Designing an antibody Fv against an Agrococcus protein

How does a binder cover a surface where lysines and arginines lie beside tryptophans and prolines? Charged groups are costly to pull out of water without a partner, while nonpolar rings need a close fit. This mostly helical site belongs to the A3(2) glycogen metabolism cluster I protein of Agrococcus.

Target, possibly a single domain: MQERSTNYGQIGITSQAEFERFIPRGFHLNEHRARIGHGRPRFDAAVAGLRTWQVQRLSGISVEVLPADAGDVYSPVIFDGDDVARGASYEKPTDYDATGAALLQPGDSAIQRIRVAGKQFQAPIRVISVLDEADSHTVTFGALEGHPEKGEERMRVTIGEDGAVHFELRVIWAPNAWWLRPTMPWFKRIQRKHHGRFMTALTKV

Starting Fv: VH: EVQLVESGGGLVQPGGSLRLSCAASGFTFDDYIIHWVRQAPGKGLEWVASIDPDDGDTYYADSVKGRFTISADTSKNTAYLQMNSLRAEDTAVYYCARLDFDAFVLSDYWGQGTLVTVSS VL: DIQMTQSPSSLSASVGDRVTITCRASQSIFIFLAWYQQKPGKAPKLLIYSADTLQSGVPSRFSGSRSGTDFTLTISSLQPEDFATYYCQQLHLLPWTFGQGTKVEIK

In silico complex, binder last:
């Protein structure tokens, strides 16, 4: 998993100025914006949800996270009648939310498991970037090898001067699996359903 | 209790027109793609047309393109098939059905069918 | 268009027999295949979707399988109520084509 590459070439494209001019041939653009509440506490809760994979998890997607830099992992020494010594290692401290859940960081990977048509599909992704600003928080995900789609997904939470909190989704994608045809009517509906779930996920945090 | 009820079938001369209706209940109408599938007497099943009520996209079999028009009225939970320039080979029982996206199937629920007969 | 070649066109079997119906796609359709049962004068009923997933409420004697472009519906022990015509349908690419049907008659 950690050795998988992103499956598209224009990494970071969803945040480039005039990004629409740089969309590769054969890629599609989906953009959505929705109001998810009001006030700074609402913004903070939404950002915490975004940083703890709650957009995916509250959308019915199983997420197995593989943190970046997993090569150096602190292992406790366990004694049970025999000495079992493992090489001690130390990861960089991971940020946590108020409940103790690990916050996502650039370079973290995740296996998303999506149930469709009685079958489970794997959709591996990597956190490309996290941008933390006073009134805006943005996480960008890139698809990895093995994902049915290729491309990039940007999730952003904003708070305006009027206190309105918005969630924004920008996806630039193309088919990757041989069986995926974007012209199939049911695929468009399934994709639209999943994106709609993303747009309401953070209203639940 | 999901229900789909077709109506509007009957006898019509070649070149004539009919409008079929598919009244839906027991589910959120615009959450599903609605399909028309026909079966000529003693023959197999043939997909005819589909509509996605959410965005209005429509799809047609080549045998009916330009002659049939599928539409939906979400305020009435009803899909329609306007059939123009009817031919003898359009004689069939016409079923409406909904697509369950979790199943990737044409339909988990079907109406009872309505008979269209095109004859001189 | 993707052609679905279904065989046999008809068969006769006794209650308790194992029945196998085959459907071949003219090109790869991955898992996007459904099986339907239709009794005379009735609308079709979904049995199997995604090639091998049993629809809710369908008896477990029905099963589906896939090998490449070959798909099989199996009834492990035929019952009197299984007298019907069976259709496969591909749901990969438009037009969503059906097989020609297999009529199952009970001896």
């Amino acid at each position: 998993m950690q050795e998988r590459s992103t499956n598209y070439g224009q990494i970071g494209i969803t945040s480039q100025a005039e990004f629409e001019r740089f969309i590769p041939r054969g890629f599609h653009l989906n953009e959505h914006r929705a109001r998810i509440g009001h006030g700074r506490p609402r913004f903070d809760a939404a950002v915490a949800g975004l940083r703890t994979w709650q957009v995916q998890r509250l959308s019915g997607i199983s997420v197995e996270v593989l943190p970046a830099d997993a090569g150096d992992v602190y292992s406790p020494v366990i004694f049970d009648g025999d000495d079992v010594a493992r090489g001690a290692s130390y990861e960089k401290p991971t940020d946590y939310d108020a409940t103790g859940a690990a916050l996502l960081q650039p370079g973290d990977s995740a296996i998303q498991r999506i149930r469709v048509a009685g079958k489970q599909f794997q959709a591996p992704i990597r956190v490309i970037s996290v941008l933390d600003e006073a009134d805006s928080h943005t996480v960008t995900f890139g698809a990895l090898e093995g994902h049915p789609e290729k491309g990039e997904e940007r999730m952003r939470v904003t708070i305006g001067e009027d206190g309105a909190v918005h969630f924004e989704l920008r996806v630039i994608w193309a088919p990757n699996a041989w069986w995926l045809r974007p012209t199939m009517p049911w695929f468009k509906r399934i994709q639209r359903k999943h994106h709609g779930r993303f747009m309401t996920a953070l209203t639940k945090v | 209790e999901v229900q789909l009820v077709e109506s509007g079938g009957g006898l019509v001369q070649p070149g004539g027109s009919l409008r079929l209706s598919c009244a839906a209940s027991g589910f959120t109408f615009d959450d599903y793609i609605i399909h028309w599938v026909r079966q000529a007497p003693g023959k197999g099943l043939e997909w005819v047309a589909s509509i996605d009520p959410d965005d209005g996209d429509t799809y047609y079999a080549d045998s009916v393109k330009g002659r049939f028009t599928i539409s939906a009225d979400t305020s009435k939970n009803t899909a329609y098939l306007q059939m123009n320039s009817l031919r003898a080979e359009d004689t069939a029982v016409y079923y409406c059905a909904r697509l369950d996206f979790d199943a990737f199937v044409l339909s988990d629920y079907w109406g009872q069918g309505t008979l269209v007969t095109v004859s001189s | 268009d993707i052609q679905m070649t279904q065989s046999p066109s008809s068969l006769s079997a006794s209650v308790g027999d194992r029945v196998t119906i085959t459907c071949r796609a003219s090109q790869s359709i991955f898992i996007f295949l459904a099986w339907y049962q239709q009794k005379p004068g009735k609308a079709p009923k979904l049995l199997i979707y995604s090639a091998d997933t049993l629809q809710s409420g369908v008896p477990s004697r029905f099963s589906g399988s896939r090998s490449g472009t070959d798909f099989t519906l199996t009834i492990s022990s035929l019952q009197p109520e299984d007298f019907a015509t069976y259709y496969c349908q591909q749901l990969h690419l438009l037009p969503w084509t059906f097989g020609q049907g297999t009529k199952v008659e009970i001896k």

All structures and effects here are computed, by comparing predicted interfaces, and none is measured. Binder residues are marked heavy or light and numbered sequentially along each chain, without an antibody numbering scheme. Each variant is made from the template, the best design so far.

Problem: What follows from heavy p.Ala103Pro, p.Phe104Asp and p.Val105Gly, made together in CDR-H3?

Solution: The combination is predicted to be advantageous and becomes the template. Heavy Ala103 only grazes target Ala117, whereas proline rests against target Arg115, Ile190, Lys193, His194 and Arg197 and forms backbone hydrogen bonds with Ala117 and Gly118. Heavy 104 trades nonpolar contact with target Val116, Ala117, Trp186 and Ile190 for salt bridges to Arg115 and Arg197. Heavy Gly105 makes little contact. A rigid proline and a flexible glycine may shape the loop to present the acid, but this variant cannot separate their effects.

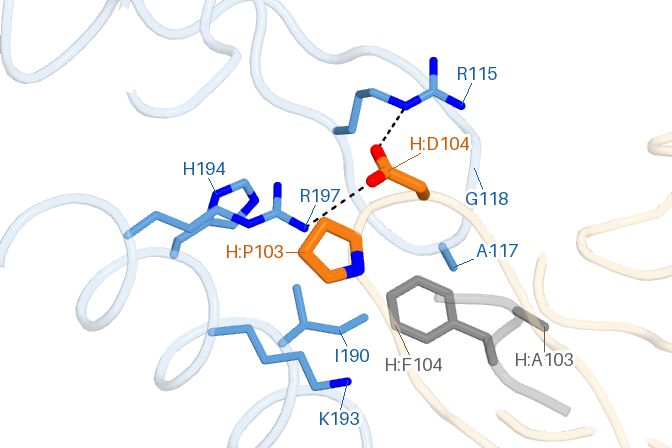
Heavy p.Ala103Pro and p.Phe104Asp near target Arg115 and Arg197, with old side chains gray, new ones orange and target residues blue. Each close-up shows one of several predicted models, with close polar atoms joined by dashes; the text follows the consensus of the predictions, so the two can differ.

Problem: How does light p.Ser50Arg, in CDR-L2, fare?

Solution: It is predicted to be severely damaging. Light Ser50 hydrogen-bonds to the backbone of target Ala117 and lies against Lys119. The variant cannot be placed reliably, so its contacts are unknown. A long cation may simply not fit beside that lysine.

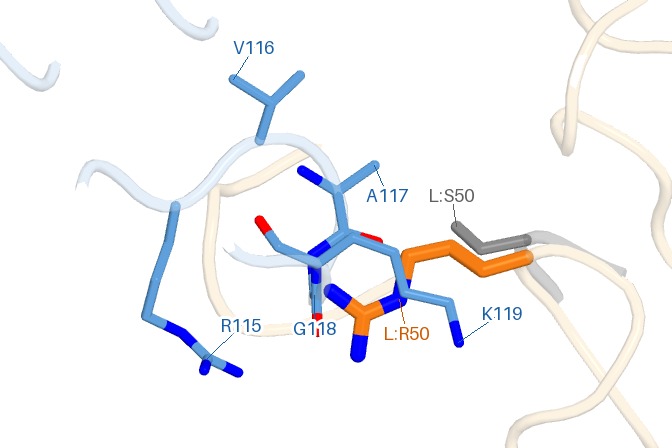
Light p.Ser50Arg laid onto the template's pose, near target Ala117 and Lys119.

Problem: What does heavy p.Ile33Met do in CDR-H1?

Solution: The swap is computed to be favorable and joins the template. Isoleucine contacts target Arg189, and methionine keeps that contact while also reaching Trp186. Its longer, unbranched side chain probably fits more readily against the indole ring.

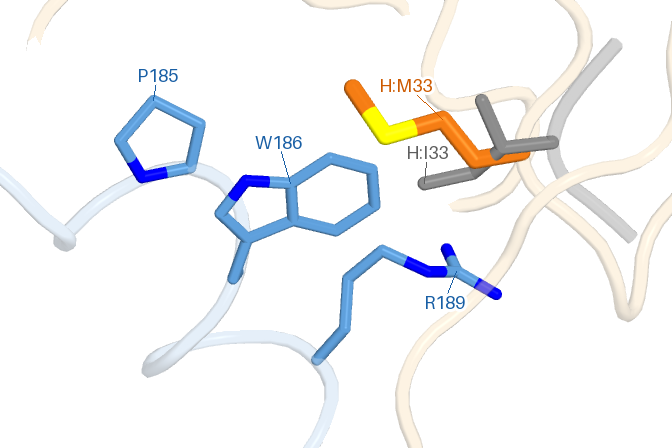
Heavy p.Ile33Met with target Pro185, Trp186 and Arg189.

Problem: What happens when heavy p.Tyr59Ala in CDR-H2 accompanies heavy p.Pro103Asn and p.Gly105Phe?

Solution: The computed result is strongly unfavorable, and the template stands. Heavy Ala59 loses the tyrosine's contact with target Pro185 and its hydrogen bond to Lys188. Heavy Asn103 offers only a backbone hydrogen bond to target Arg115 in place of proline's broad contact. Heavy Phe105 gains target Ala117 and Trp186, apparently too little compensation, though no single swap can be blamed.

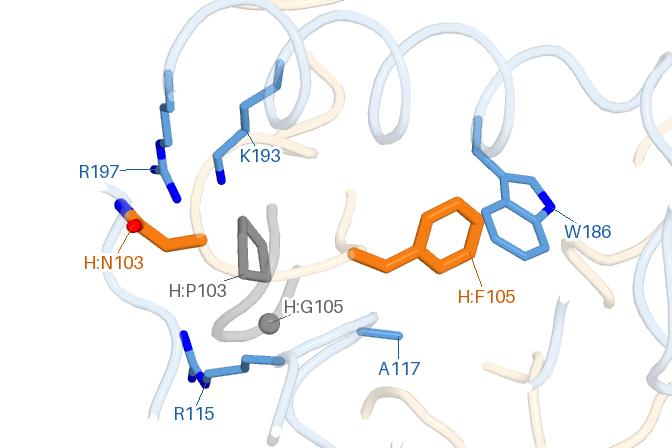
Heavy p.Pro103Asn and p.Gly105Phe with target Arg115, Ala117 and Trp186.

Problem: How do heavy p.Asp55Tyr in CDR-H2 and heavy p.Leu99Ile and p.Phe101Tyr in CDR-H3 compare with the template?

Solution: Together they are predicted to be very damaging. Heavy Asp55 forms salt bridges with target Lys188 and Arg192, while tyrosine only lies against Arg192 and hydrogen-bonds to it. Heavy Tyr101 keeps target Ala117 and Trp186 but loses Ile190 and a backbone hydrogen bond to Lys193. Heavy Ile99 merely brushes target Trp186. Heavy Asp52 also loses its bridges to target Lys188 and Arg192, so poorer charge pairing is a plausible contributor.

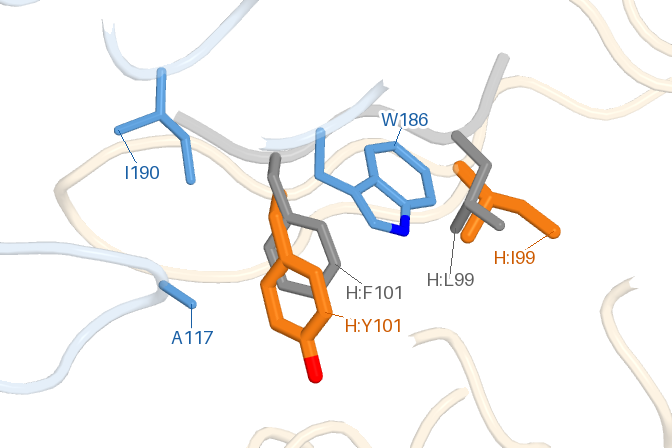
Heavy p.Phe101Tyr and p.Leu99Ile with target Ala117, Trp186 and Ile190.

Problem: What is the effect of lengthening a CDR-H2 acid with heavy p.Asp52Glu?

Solution: It is computed to be unfavorable. Aspartate pairs with target Lys188, Arg189 and Arg192, but glutamate loses Arg192 and no longer packs against Arg189. Heavy Tyr59 also drops its hydrogen bond to target Lys188. Since the charge is unchanged, the extra methylene probably displaces the carboxylate from a spot that suits all of these partners.

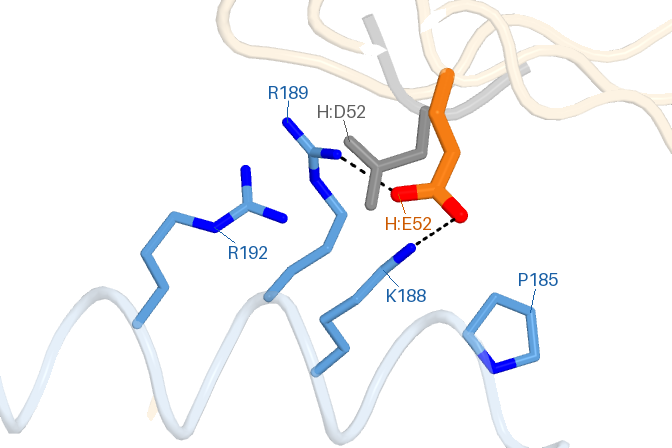
Heavy p.Asp52Glu with target Lys188, Arg189 and Arg192.

Problem: What comes of heavy p.Pro103Asn and p.Asp104Ile with light p.Leu91Val in CDR-L3?

Solution: This set is predicted to be highly damaging. Heavy Asn103 only skims target Ala117 and Gly118. Heavy Ile104 gives up the arginine salt bridges and settles on target Val116, Ala117 and Trp186, much like the starting phenylalanine. Light Val91 preserves the backbone hydrogen bond to target Trp186, which suggests, without proving, that the cost lies in CDR-H3.

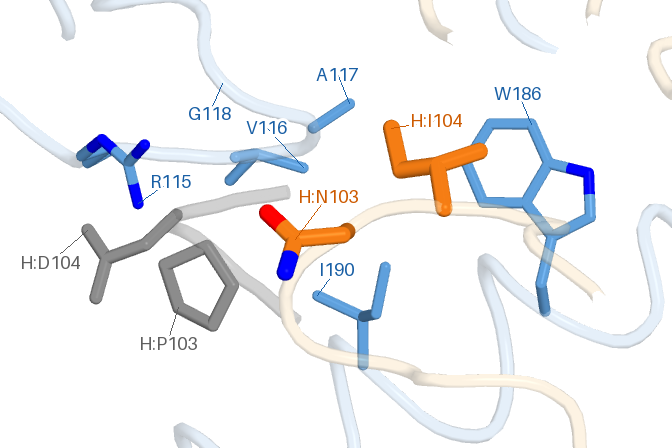
Heavy p.Pro103Asn and p.Asp104Ile with target Arg115, Val116, Ala117 and Trp186.

Problem: How does a variant spanning the heavy CDRs, with p.Asp31Lys, p.Asp55Leu and p.Gly105Asp, perform?

Solution: The prediction is unfavorable. Heavy 31 bonds to target Arg189 through its backbone, and lysine keeps that bond. Heavy Leu55 touches target Arg192 but cannot replace the salt bridges to it and Lys188, while heavy Asp105 finds no charged partner. Removing acids that face a basic helix is a likely cause, though the swaps are not tested separately.

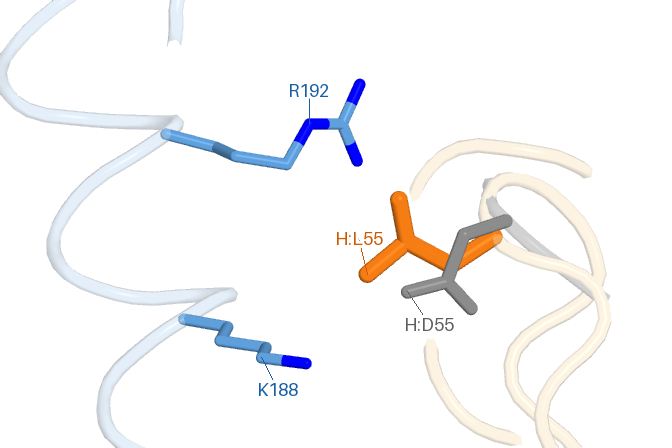
Heavy p.Asp55Leu with target Lys188 and Arg192.

Problem: What does heavy p.His35Ile change in CDR-H1?

Solution: The swap is predicted to be damaging. Neither side chain touches the target consistently, so direct contacts do not explain this. Light-chain contacts with target Pro182 and Thr183 disappear, hinting that the histidine may help position the loops or the paired domains.

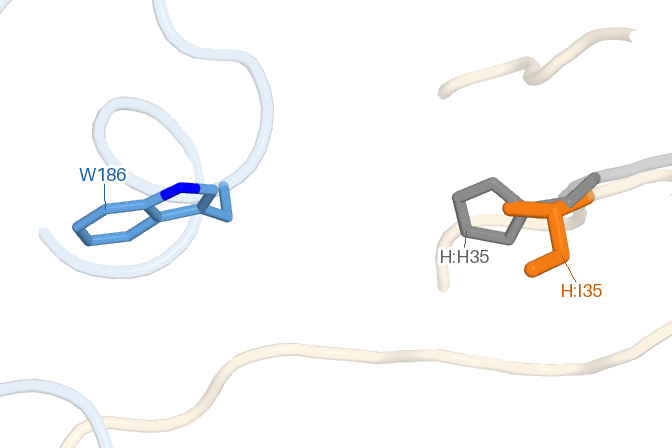
Heavy p.His35Ile with target Trp186.

Problem: How does the interface respond to light p.Trp96Leu in CDR-L3?

Solution: The response is computed to be unfavorable. Light Trp96 covers target Pro185 and Trp186, whereas leucine scarcely reaches Pro185. Heavy Tyr59 also loses its hold on target Pro185 and Lys188. The broad indole seems to fill a space that leucine cannot.

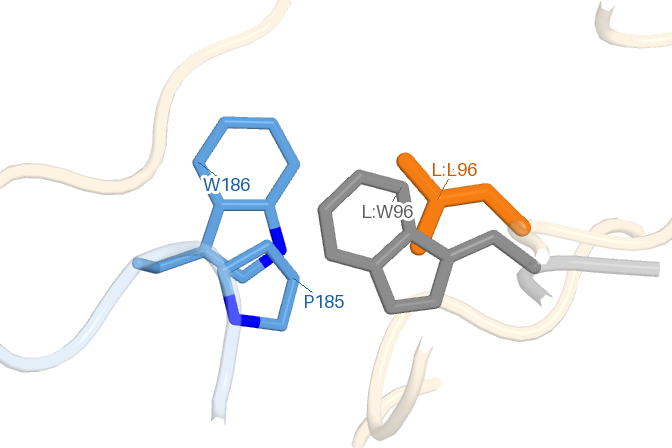
Light p.Trp96Leu with target Pro185 and Trp186.

Problem: What results from heavy p.Asp104Gln alone?

Solution: It is predicted to be severely damaging. The salt bridges to target Arg115 and Arg197 give way to glancing contact with Arg115 and Gly118. Nearby, heavy Asp102 loses its backbone bond to target Ala117, and heavy Pro103 leaves target Arg115. Glutamine is polar but neutral and longer, so this isolated swap suggests that a short acid anchors the loop.

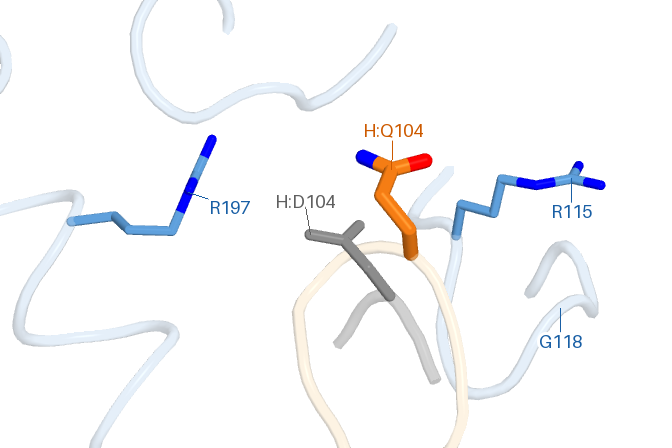
Heavy p.Asp104Gln with target Arg115, Gly118 and Arg197.

Problem: Where do heavy p.Met33Ala and p.Pro103Ala, plus light p.Phe30Tyr in CDR-L1, leave the design?

Solution: The variant is computed to be strongly unfavorable. Heavy Ala33 loses target Trp186 and hardly meets Arg189. Heavy Ala103 retains target Arg115 and Gly118 but none of proline's helix contacts, and heavy Asp104 parts from target Arg197. Light Tyr30 keeps target Trp178 and Trp179 but loses Phe121. Packing thins at every changed position, so the cost may be shared.

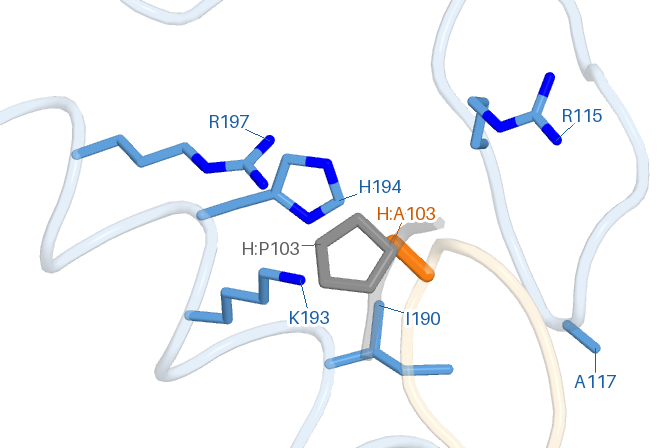
Heavy p.Pro103Ala with target Arg115, Ile190, His194 and Arg197.

Problem: What is the outcome of heavy p.His35Lys and p.Asp57Tyr with light p.Phe32Val?

Solution: These swaps are predicted to be very damaging. In CDR-H2, heavy Tyr57 loses the salt bridge to target Lys188, and in CDR-L1, light Val32 loses the ring's contacts with target Trp179 and Thr183. Heavy Lys35, like histidine, has no lasting target contact. The unchanged heavy Asp52 loses all its salt bridges, suggesting a wider disturbance that cannot be assigned to one swap.

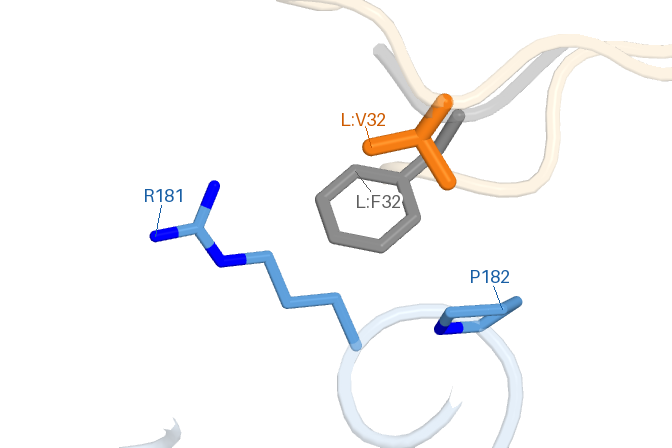
Light p.Phe32Val with target Arg181 and Pro182.

Problem: How does heavy p.Phe101Glu, which adds an acid to CDR-H3, turn out?

Solution: Its computed effect is unfavorable. Glutamate still lies against target Trp186 and Ile190 but loses Ala117 and the backbone bond to Lys193, and it gains no salt bridge. A charge probably sits poorly on this nonpolar patch, however basic the surroundings.

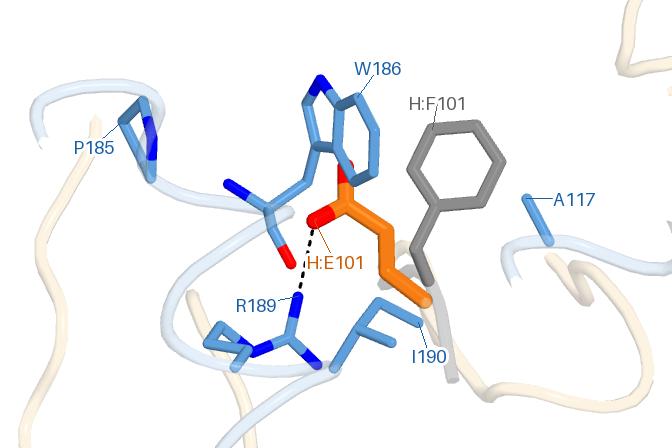
Heavy p.Phe101Glu with target Ala117, Trp186 and Ile190.

Problem: What do heavy p.Asp52Leu and p.Leu99Gln do alongside the framework swap light p.Tyr49His?

Solution: They are predicted to be highly damaging. Heavy Leu52 forfeits the salt bridges to target Lys188, Arg189 and Arg192, only grazing Pro185 and Lys188. Heavy 99 has no steady contact either way, and light 49 loses a faint one with target Ala117 and Gly118. The missing acid is the most visible explanation, but backbone bonds from heavy Phe101 and Pro103 also break, and the other swaps may contribute.

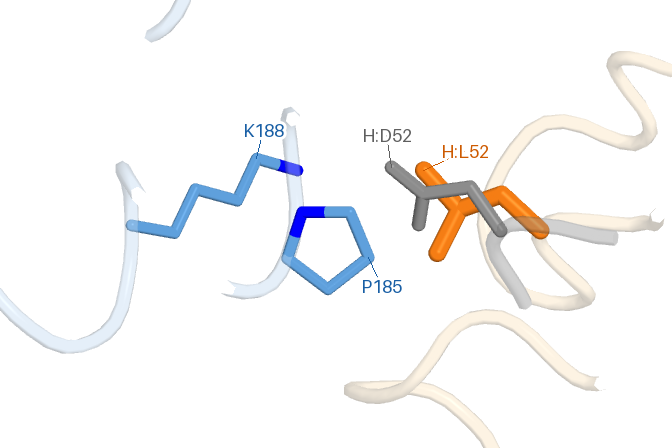
Heavy p.Asp52Leu with target Pro185 and Lys188.

The best design overall carries heavy p.Ile33Met, p.Ala103Pro, p.Phe104Asp and p.Val105Gly. It is computed to be far more favorable than the start, and its interface is predicted with confidence.

Final Fv: VH: EVQLVESGGGLVQPGGSLRLSCAASGFTFDDYMIHWVRQAPGKGLEWVASIDPDDGDTYYADSVKGRFTISADTSKNTAYLQMNSLRAEDTAVYYCARLDFDPDGLSDYWGQGTLVTVSS VL: DIQMTQSPSSLSASVGDRVTITCRASQSIFIFLAWYQQKPGKAPKLLIYSADTLQSGVPSRFSGSRSGTDFTLTISSLQPEDFATYYCQQLHLLPWTFGQGTKVEIK

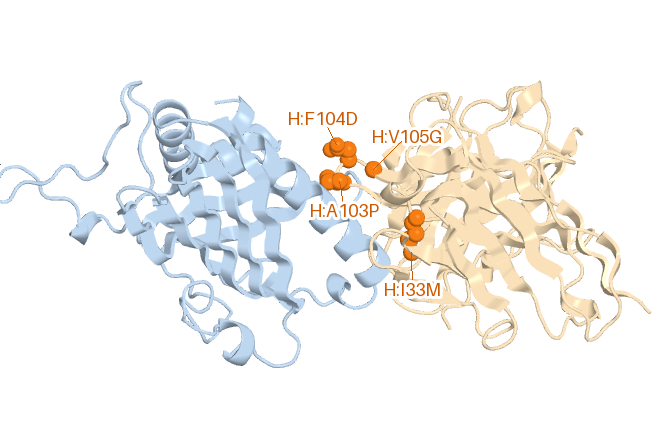
The whole final complex, with the target pale blue, the binder pale orange and side chains that differ from the start as orange spheres.

The predictions favor short acids facing the target's basic groups: heavy Asp52, Asp54, Asp55 and Asp57 along target Lys188, Arg189 and Arg192, and heavy Asp104 at target Arg115 and Arg197. Heavy Pro103 packs broadly beside that anchor, although neither it nor heavy Gly105 is tested alone. Around target Pro185, Trp186 and Ile190, they favor large nonpolar side chains, namely heavy Met33, heavy Phe101 and light Trp96, while light Phe30 and Phe32 cover target Trp179. They also favor keeping the small light Ser50 and the noncontacting heavy His35. On this computed evidence, avoid lengthening heavy Asp52, neutralizing the paired acids, shrinking the packing residues, putting arginine at light 50, or adding an acid where the target offers a nonpolar surface.